# Fitting a helical minibinder to a DUF1492 domain

The site on this DUF1492 domain-containing protein poses a mixed chemical problem: exposed aromatic and aliphatic side chains lie among charged ones. A binder has to cover the greasy surface without burying charges that lack partners.

Target sequence: MRPKDYLSQVRHIDNEIDSKIKLLEDLRARAMSIGSLEVKDKVQSSGGLDFSDWMDRYVDLQKEVTDKVDELIDLKQRIISQIDRMENPLYRLILVSRYLRDMRLGEIAARYNYNYGYIKNAHGNALLEFKEKNPEVFHD

Starting binder, 71 residues: MRKYFYSSKHRKEGFEIAREFVRAARSLDESDKKELGEEFFEAFDEAMKNGSEESIEELKEAFEKLKRKLS

Co-folded model of the target and the binder:
């Protein structure tokens, strides 16, 4: 696994959480509609599930979201510790900004008054140091 | 982003209350399910986002309304 792929897990889990939250909103709306529908319309819109079955699914999905949020927090804390192993302070700033704050490299350059090409090159070198300082994470 | 505050202690209690609510709500007529369900799940969403003791107490109050309807 490349360092960029490992660090990008933060964004992927975060996007998964956002998608599940949208699904929660859909399930809640369906459960409330089932509760107000006549029998004939209920079967058509729910696929045969009653209101309580939809509410059970909502609670299950909410637990799944909460578990994923806990996973994200644990991953971020681990990544912070792994970045702290690095010696170069600019490389640490780039990785925190890019992967924990979800800033694009252009935004990092603008915010900290660096040339974009310099930050782009430094980002590549930061990933190399991250891999070097965290050998237990990366298998050759 | 979609920030949940994460007091896992209170959220675990909220899940337990929500499962009891769903089981008990099977006895309600459809109009009561919609009314009490909307109120309860609004409080549940807030409890999961917030995680505060106050939000859990509001959730308990919403469940007590269901219990009174069933008694």
């Amino acid at each position: 696994m490349r360092p960029k792929d490992y660090l990008s897990q933060v964004r992927h889990i975060d996007n998964e959480i956002d998608s599940k939250i949208k699904l929660l909103e859909d399930l809640r709306a369906r459960a409330m509609s089932i509760g107000s529908l006549e029998v004939k319309d209920k079967v058509q819109s729910s696929g045969g599930l009653d209101f309580s079955d939809w509410m059970d699914r909502y609670v299950d999905l909410q637990k799944e979201v909460t578990d994923k949020v806990d996973e994200l927090i644990d991953l971020k804390q681990r990544i912070i510790s792994q970045i702290d192993r690095m010696e170069n302070p600019l490389y640490r700033l780039i990785l925190v900004s890019r992967y924990l704050r979800d800033m694009r490299l252009g935004e990092i350059a603008a915010r900290y008054n660096y040339n974009y090409g310099y930050i782009k090159n430094a980002h590549g070198n930061a990933l190399l140091e991250f891999k070097e300082k965290n050998p237990e994470v990366f298998h050759d | 982003m979609r920030k949940y505050f994460y007091s896992s202690k209170h959220r675990k209690e909220g899940f337990e209350i929500a499962r009891e609510f769903v089981r008990a709500a099977r006895s309600l007529d459809e109009s009561d399910k919609k009314e009490l369900g909307e109120e309860f799940f609004e409080a549940f969403d807030e409890a999961m986002k917030n995680g505060s003791e106050e939000s859990i107490e509001e959730l308990k109050e919403a469940f007590e309304k269901l219990k009174r309807k069933l008694s």

The binder's first helix runs along target M55, V59 and T66, while its second faces target F51, Y58 and R28. All structures and binding effects here are computational predictions, with no experimental measurement behind them. Each mutant is made from, and compared with, the best design so far, called the baseline. Target residues are labelled as such; all others are the binder's.

## The two helical faces

The first mutant is G14A+K34I. G14 has no steady contact, and K34 only grazes target S36. With these changes, the complex is predicted to be more stable, and the mutant becomes the baseline. I34 rests against target I34, G35 and F51, a nonpolar pocket that plausibly suits it better than lysine. A14 makes no steady contact but may stiffen its helix, so the credit cannot be divided.

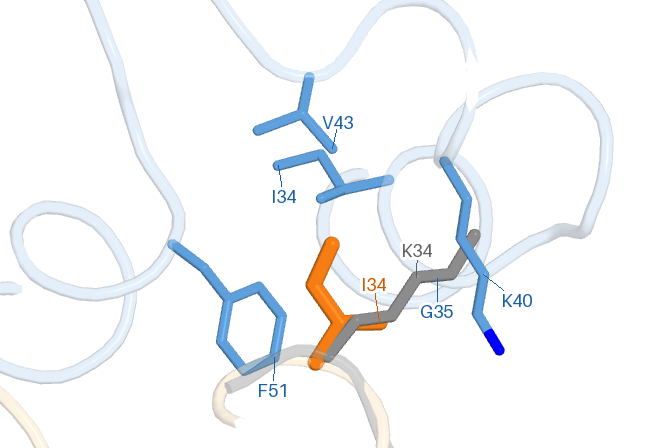
K34I near target I34, G35 and F51, with the old binder laid onto the new pose; in close-ups the old side chain is gray, the new one orange and the target blue. Each close-up shows one of several predicted models, with close polar atoms joined by dashes; the text follows the consensus of the predictions, so the two can differ.

In Y6F+F15Y+R26K, Y6 gives up a hydrogen bond to target T66, F15 its seat on target Q62, K63 and T66, and R26 a salt bridge to target D56. Carrying these changes, the binder is expected to interact far more weakly. F6 loses contact, Y15 shifts to target V59 and K63, and K26 hardly reaches the aspartate. Even conservative substitutions can evidently spoil polar geometry, though no single culprit emerges.

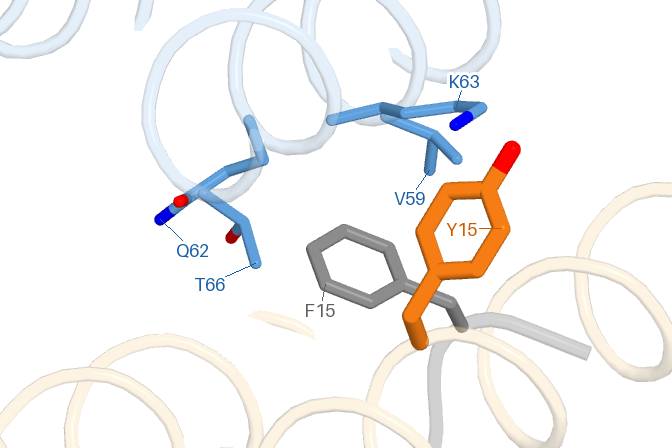
F15Y beside target V59, Q62, K63 and T66.

Next comes Y4R+F15I+M48L. Y4 lies against target L24 and Q62, F15 against target Q62, K63 and T66, and M48 against target Q62. Prediction places this mutant above the baseline, which it replaces. R4 has no steady contact, while I15 keeps target K63 and T66, and L48 keeps target Q62. R11 now hydrogen-bonds to target T66, replacing Y6, and K12 pairs with target D70. The smaller isoleucine may let helix 1 settle into these interactions.

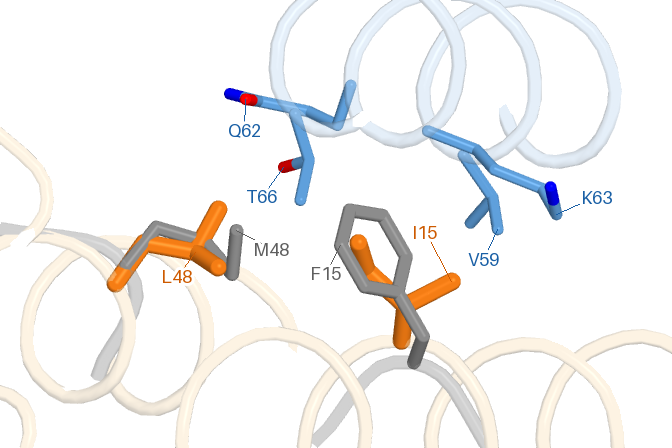
F15I and M48L with target V59, Q62, K63 and T66.

## The central patch and its charged flanks

R19F+D45I alters two charged residues. R19 touches target V59 and pairs with target D60; D45 pairs with target R28 and hydrogen-bonds to target Y58. In the model, the changes seem to hurt badly. No reliable bound arrangement emerges, perhaps because neither nonpolar replacement can satisfy those polar partners.

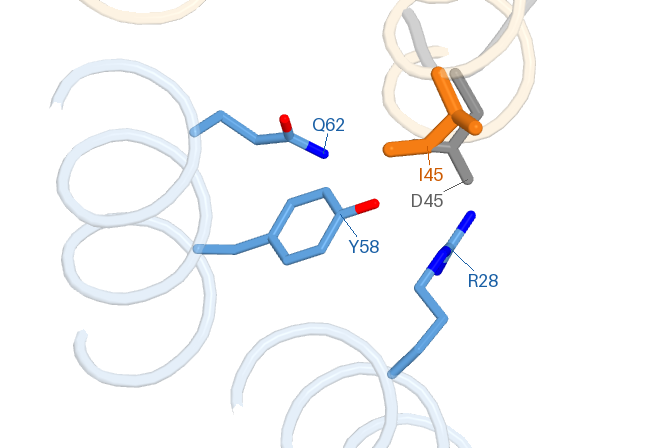
D45I near target R28, Y58 and Q62, with the mutant laid onto the earlier pose.

In K3S+E42L, K3 has no steady partner and E42 merely brushes target R28. The complex is predicted to be about as stable as before, so the baseline stays. S3 and L42 are just as uninvolved, suggesting that both positions are peripheral.

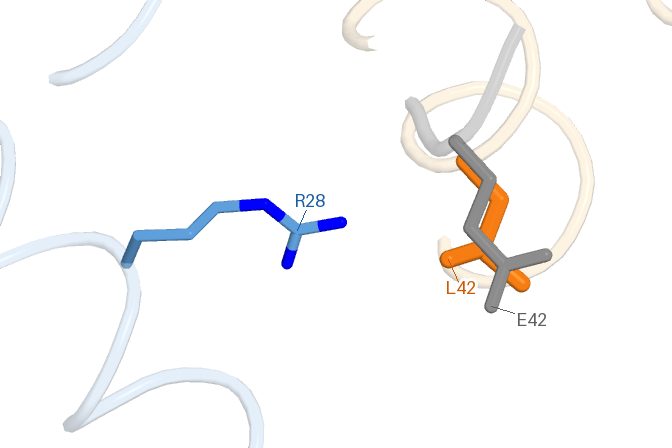
E42L beside target R28.

A18M+I34L+F41K changes three nonpolar contacts: A18 on target V59, I34 on target G35 and F51, and F41 on target W54, M55, Y58 and V59. The modelled interaction is far weaker than the baseline's. M18 reaches target M55 and V59, and L34 meets target K40 and F51. K41 retains only target W54 and brings its positive charge close to target R28. Lost packing and repulsion there are the likeliest explanation.

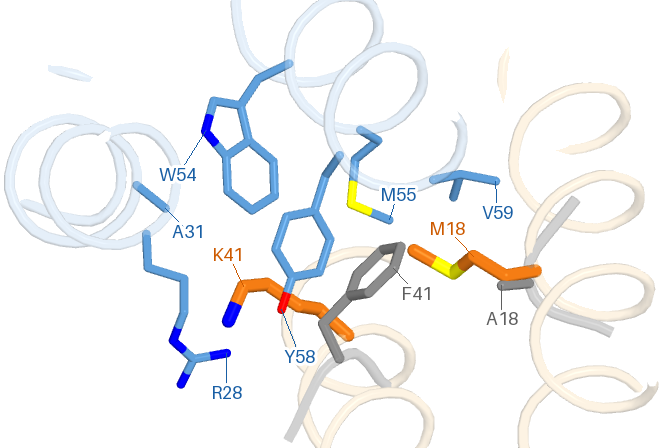
F41K and A18M among target R28, W54, M55, Y58 and V59.

I15N+F21R replaces I15, which lies on target K63 and T66, and F21, which lies on target M55. Prediction puts the mutant far below the baseline, with no dependable pose. Both changes put polar groups where hydrocarbon meets the target, probably making that surface costly to bury.

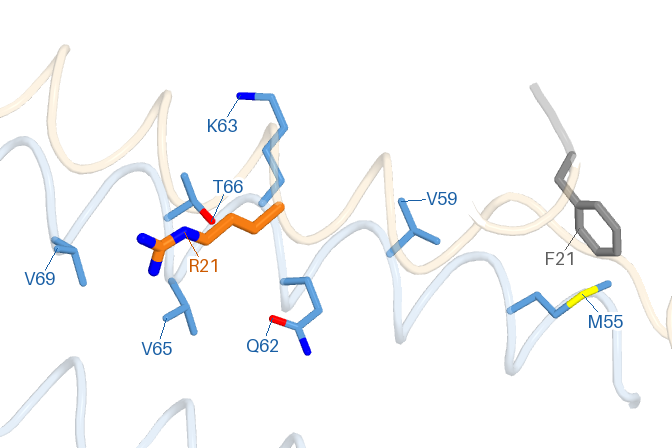
F21R with target M55, V59 and their helical neighbors, the mutant laid onto the earlier pose.

F41L+D45S revisits F41, on the patch from target W54 to V59, and D45, the partner of target R28 and Y58. The computed effect is a large loss. L41 still covers target F51, W54, M55 and Y58, whereas S45 makes no steady contact. Suspicion therefore falls on the missing carboxylate.

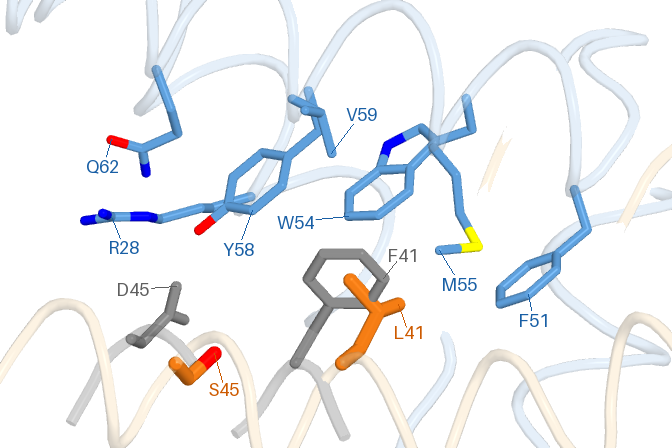
F41L and D45S near target R28, W54, M55 and Y58.

In K12Y+E38K, K12 starts against target T66, paired with target D70, and E38 skims target G35 and F51. The complex is predicted to be more stable, and both changes enter the baseline. Y12 rests on target T66 and hydrogen-bonds to target D67 and D70, while K38 only skims the stretch around target M32. Tyrosine's combination of ring and hydroxyl may explain the gain, although removing a negative charge near an acidic target could also contribute.

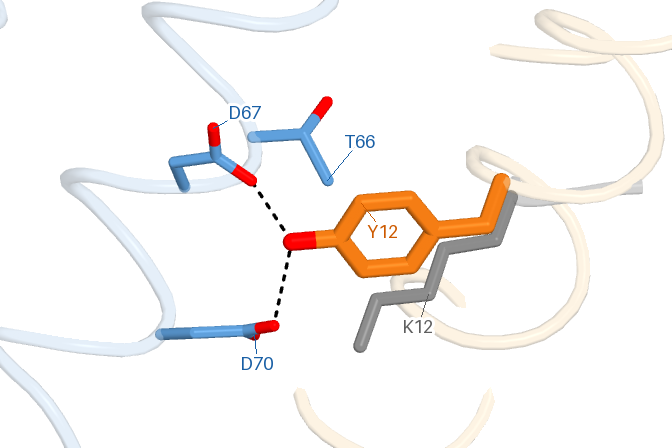
K12Y with target T66, D67 and D70.

R19Q+F41H changes R19, in contact with target V59 and D60, and F41, on the central patch. The binder is expected to interact far more weakly. Q19 scarcely touches the target, H41 loses target V59, and F21 leaves target M55. A polar ring is probably a poor cover for this greasy surface, though the lost salt bridge may also matter.

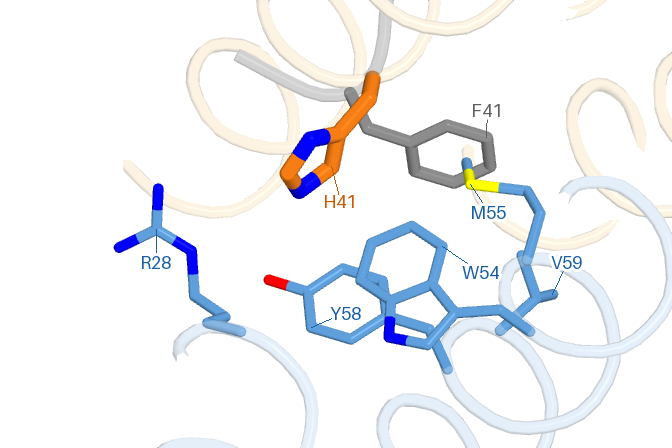
F41H among target R28, W54, M55, Y58 and V59.

## Around target F51 and S52

In E30Y+F44K, E30 hydrogen-bonds to the backbone of target F51 but sits near the like charge of target D50; F44 lies on target Y58 and Q62. Prediction places this mutant far below the baseline, and no trustworthy pose is found. Lysine in place of a packed aromatic ring is a plausible cause, but the bulk of Y30 cannot be excluded.

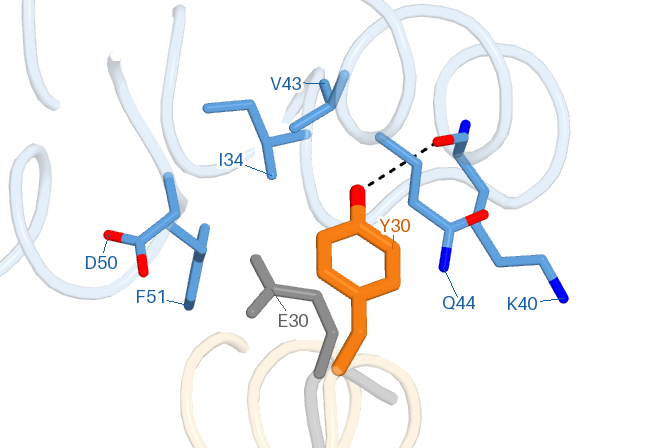
E30Y near target Q44, D50 and F51.

V22A+K38H alters V22, which touches target M55, and the loosely engaged K38. The changes seem to hurt predicted binding. A22 still touches target M55, and H38 gains packing and a backbone hydrogen bond at target M32. However, E30 and I34 lose target F51, and K33 loses target S52. The new contacts apparently fail to repay those losses.

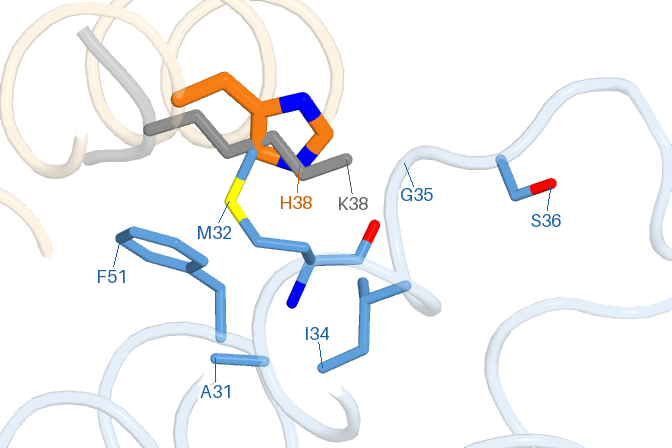
K38H beside target M32, G35 and F51.

E30M+K33D removes E30's hydrogen bond to the backbone of target F51 and K33's to target S52. The modelled complex is about as stable as before, and the baseline is retained. M30 touches target G48, and D33 has no steady partner. Such exposed bonds may be worth little, since water can replace them.

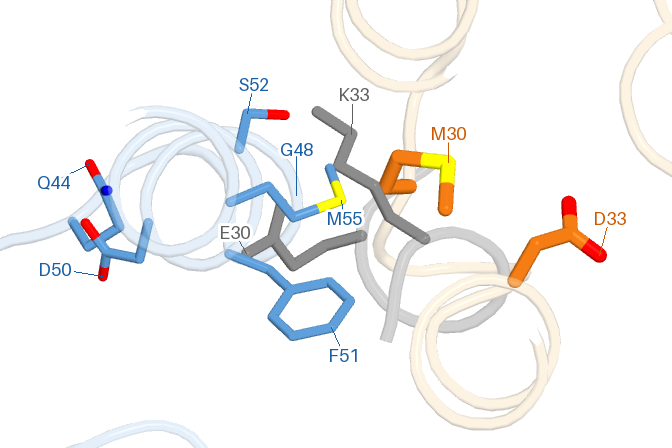
E30M and K33D near target G48, D50, F51 and S52.

M1F+K33A changes M1, which rests on target Q77, and again K33, bonded to target S52. The predicted interaction roughly matches the baseline's, and neither change is kept. F1 makes no steady contact and A33 only brushes target F51, further evidence that the lysine is dispensable.

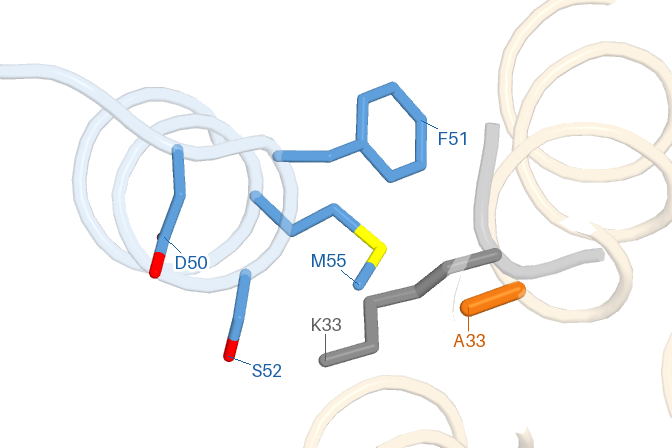
K33A with target D50, F51, S52 and M55.

In V22H+E42Y, V22 begins on target M55 and E42 at the fringe of target R28. The mutant's computed standing is far below the baseline. H22 hydrogen-bonds to target D56 and the backbone of target S52, while Y42 has no steady contact. The binder shifts, taking F21 off target M55 and R19 off target V59. Histidine probably fits poorly in valine's space, despite its new bonds.

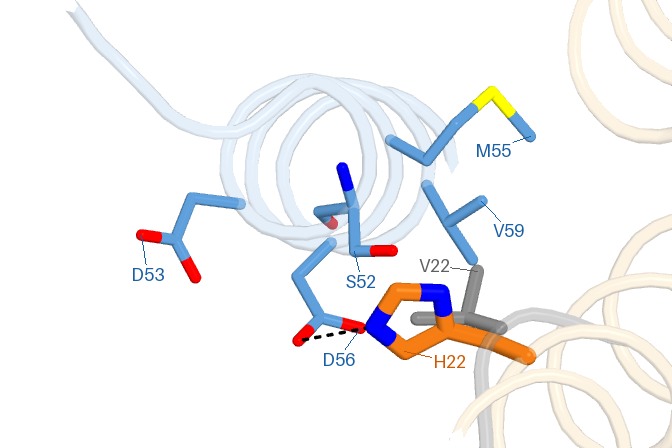
V22H beside target S52, M55 and D56.

S8D+E30L replaces S8, which hydrogen-bonds to target D70, and E30, bonded to the backbone of target F51. In the prediction, the changes appear to hurt. L30 finds target E38, V39 and K42, but D8 places a carboxylate beside target D70. Since methionine was tolerated at position 30, that repulsion is the likelier cause.

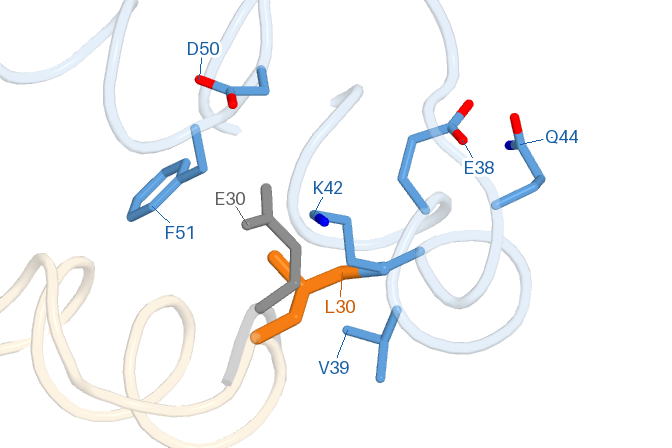
E30L near target E38, V39, K42 and F51.

## The rim and the surface near target Y58

In R4L+R19E, R4 lies on target I73 in the current baseline, and R19 meets target V59 and D60. The complex is predicted to be about equally stable, leaving the baseline in place. L4 loses contact and E19 barely reaches target V59 and K63. Tolerating this charge reversal suggests that the earlier losses with R19F and R19Q owed more to the accompanying D45I and F41H.

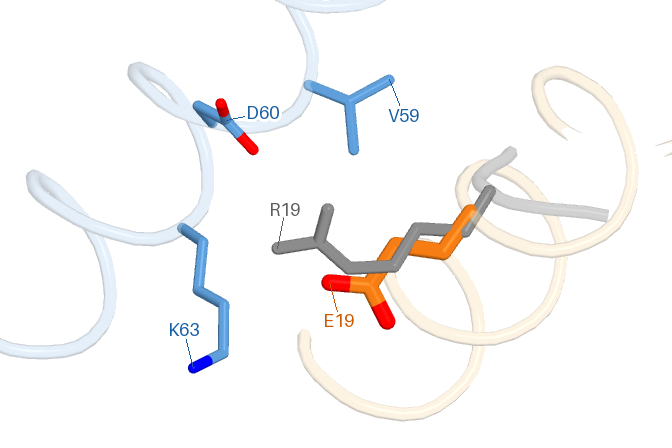
R19E with target V59, D60 and K63.

E30R+E42D changes E30, between target D50 and F51, and E42, which grazes target R28. The expected interaction is on a par with the baseline's, so neither is adopted. R30 makes only glancing contacts, while D42 forms a salt bridge with target R28. The contacts do not explain why this brings no net gain.

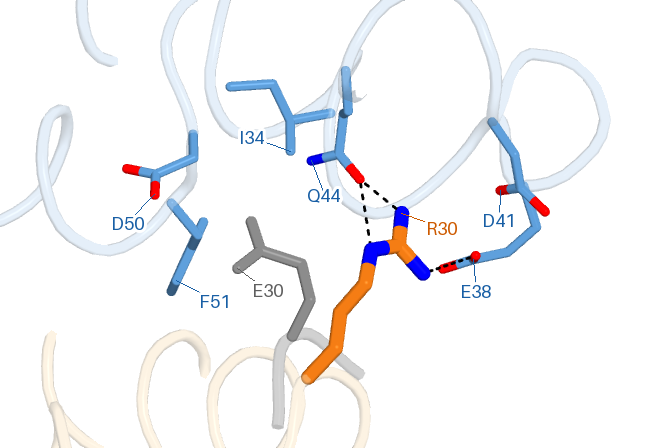
E30R near target I34, E38, Q44 and D50.

S8L+F41L replaces S8, bonded to target D70, and F41, on target W54, M55, Y58 and V59. Prediction places it about level with the baseline, which stands. L8 lies on target V69, D70 and I73, and L41 on target M32 and Y58. Leucine thus seems acceptable at 41, pointing to D45S in the earlier pairing, although L8 could be compensating here.

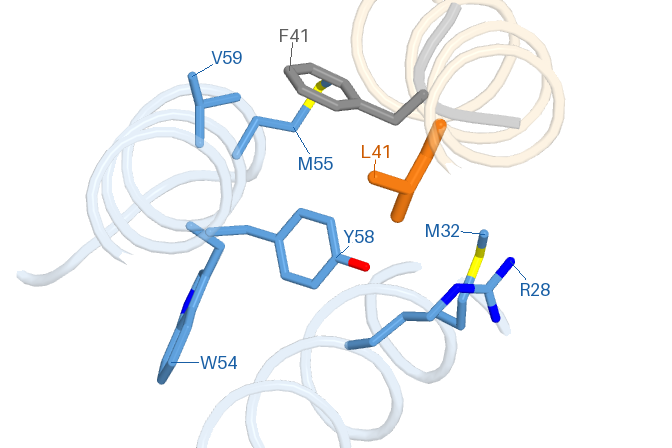
F41L among target M32, W54, M55 and Y58.

## What this target wants

The best design is the K12Y+E38K mutant, which also carries G14A+K34I and Y4R+F15I+M48L. It is predicted to bind far better than the start, with a confidently modelled interface.

Final sequence: MRKRFYSSKHRYEAIEIAREFVRAARSLDESDKIELGKEFFEAFDEALKNGSEESIEELKEAFEKLKRKLS

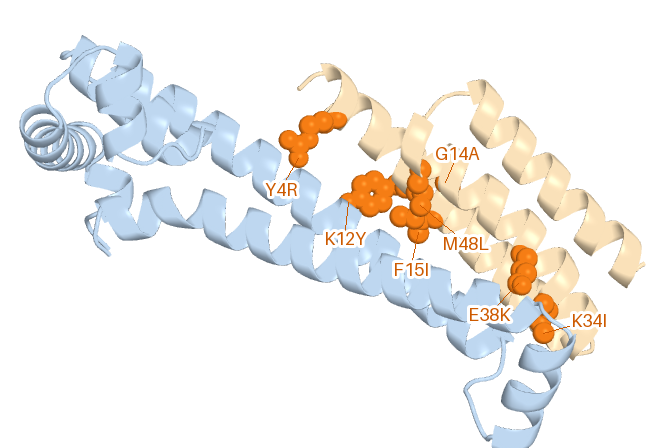
The final complex, with the target pale blue, the binder pale orange and side chains that differ from the start as orange spheres.

Because changes came in groups, individual roles remain inferences. The predictions favor a nonpolar center: F21 and a compact V22 on target M55, phenylalanine or perhaps leucine at 41 on the patch around target W54 and Y58, and F44 on target Y58 and Q62. Aliphatic I34, I15 and L48 extend this cover to target F51, K63 and Q62, respectively.

Among polar contacts, the predictions most clearly favor a carboxylate at 45 for target R28 and Y58. They also favor tyrosine at 12 for target D67 and D70, and retaining R26 opposite target D56. Positions 19, 30, 33 and 42 appear more forgiving. The changes to avoid are polar or charged side chains at 15, 21, 41 and 44, a bulky polar ring at 22, and an acid at 8 beside target D70.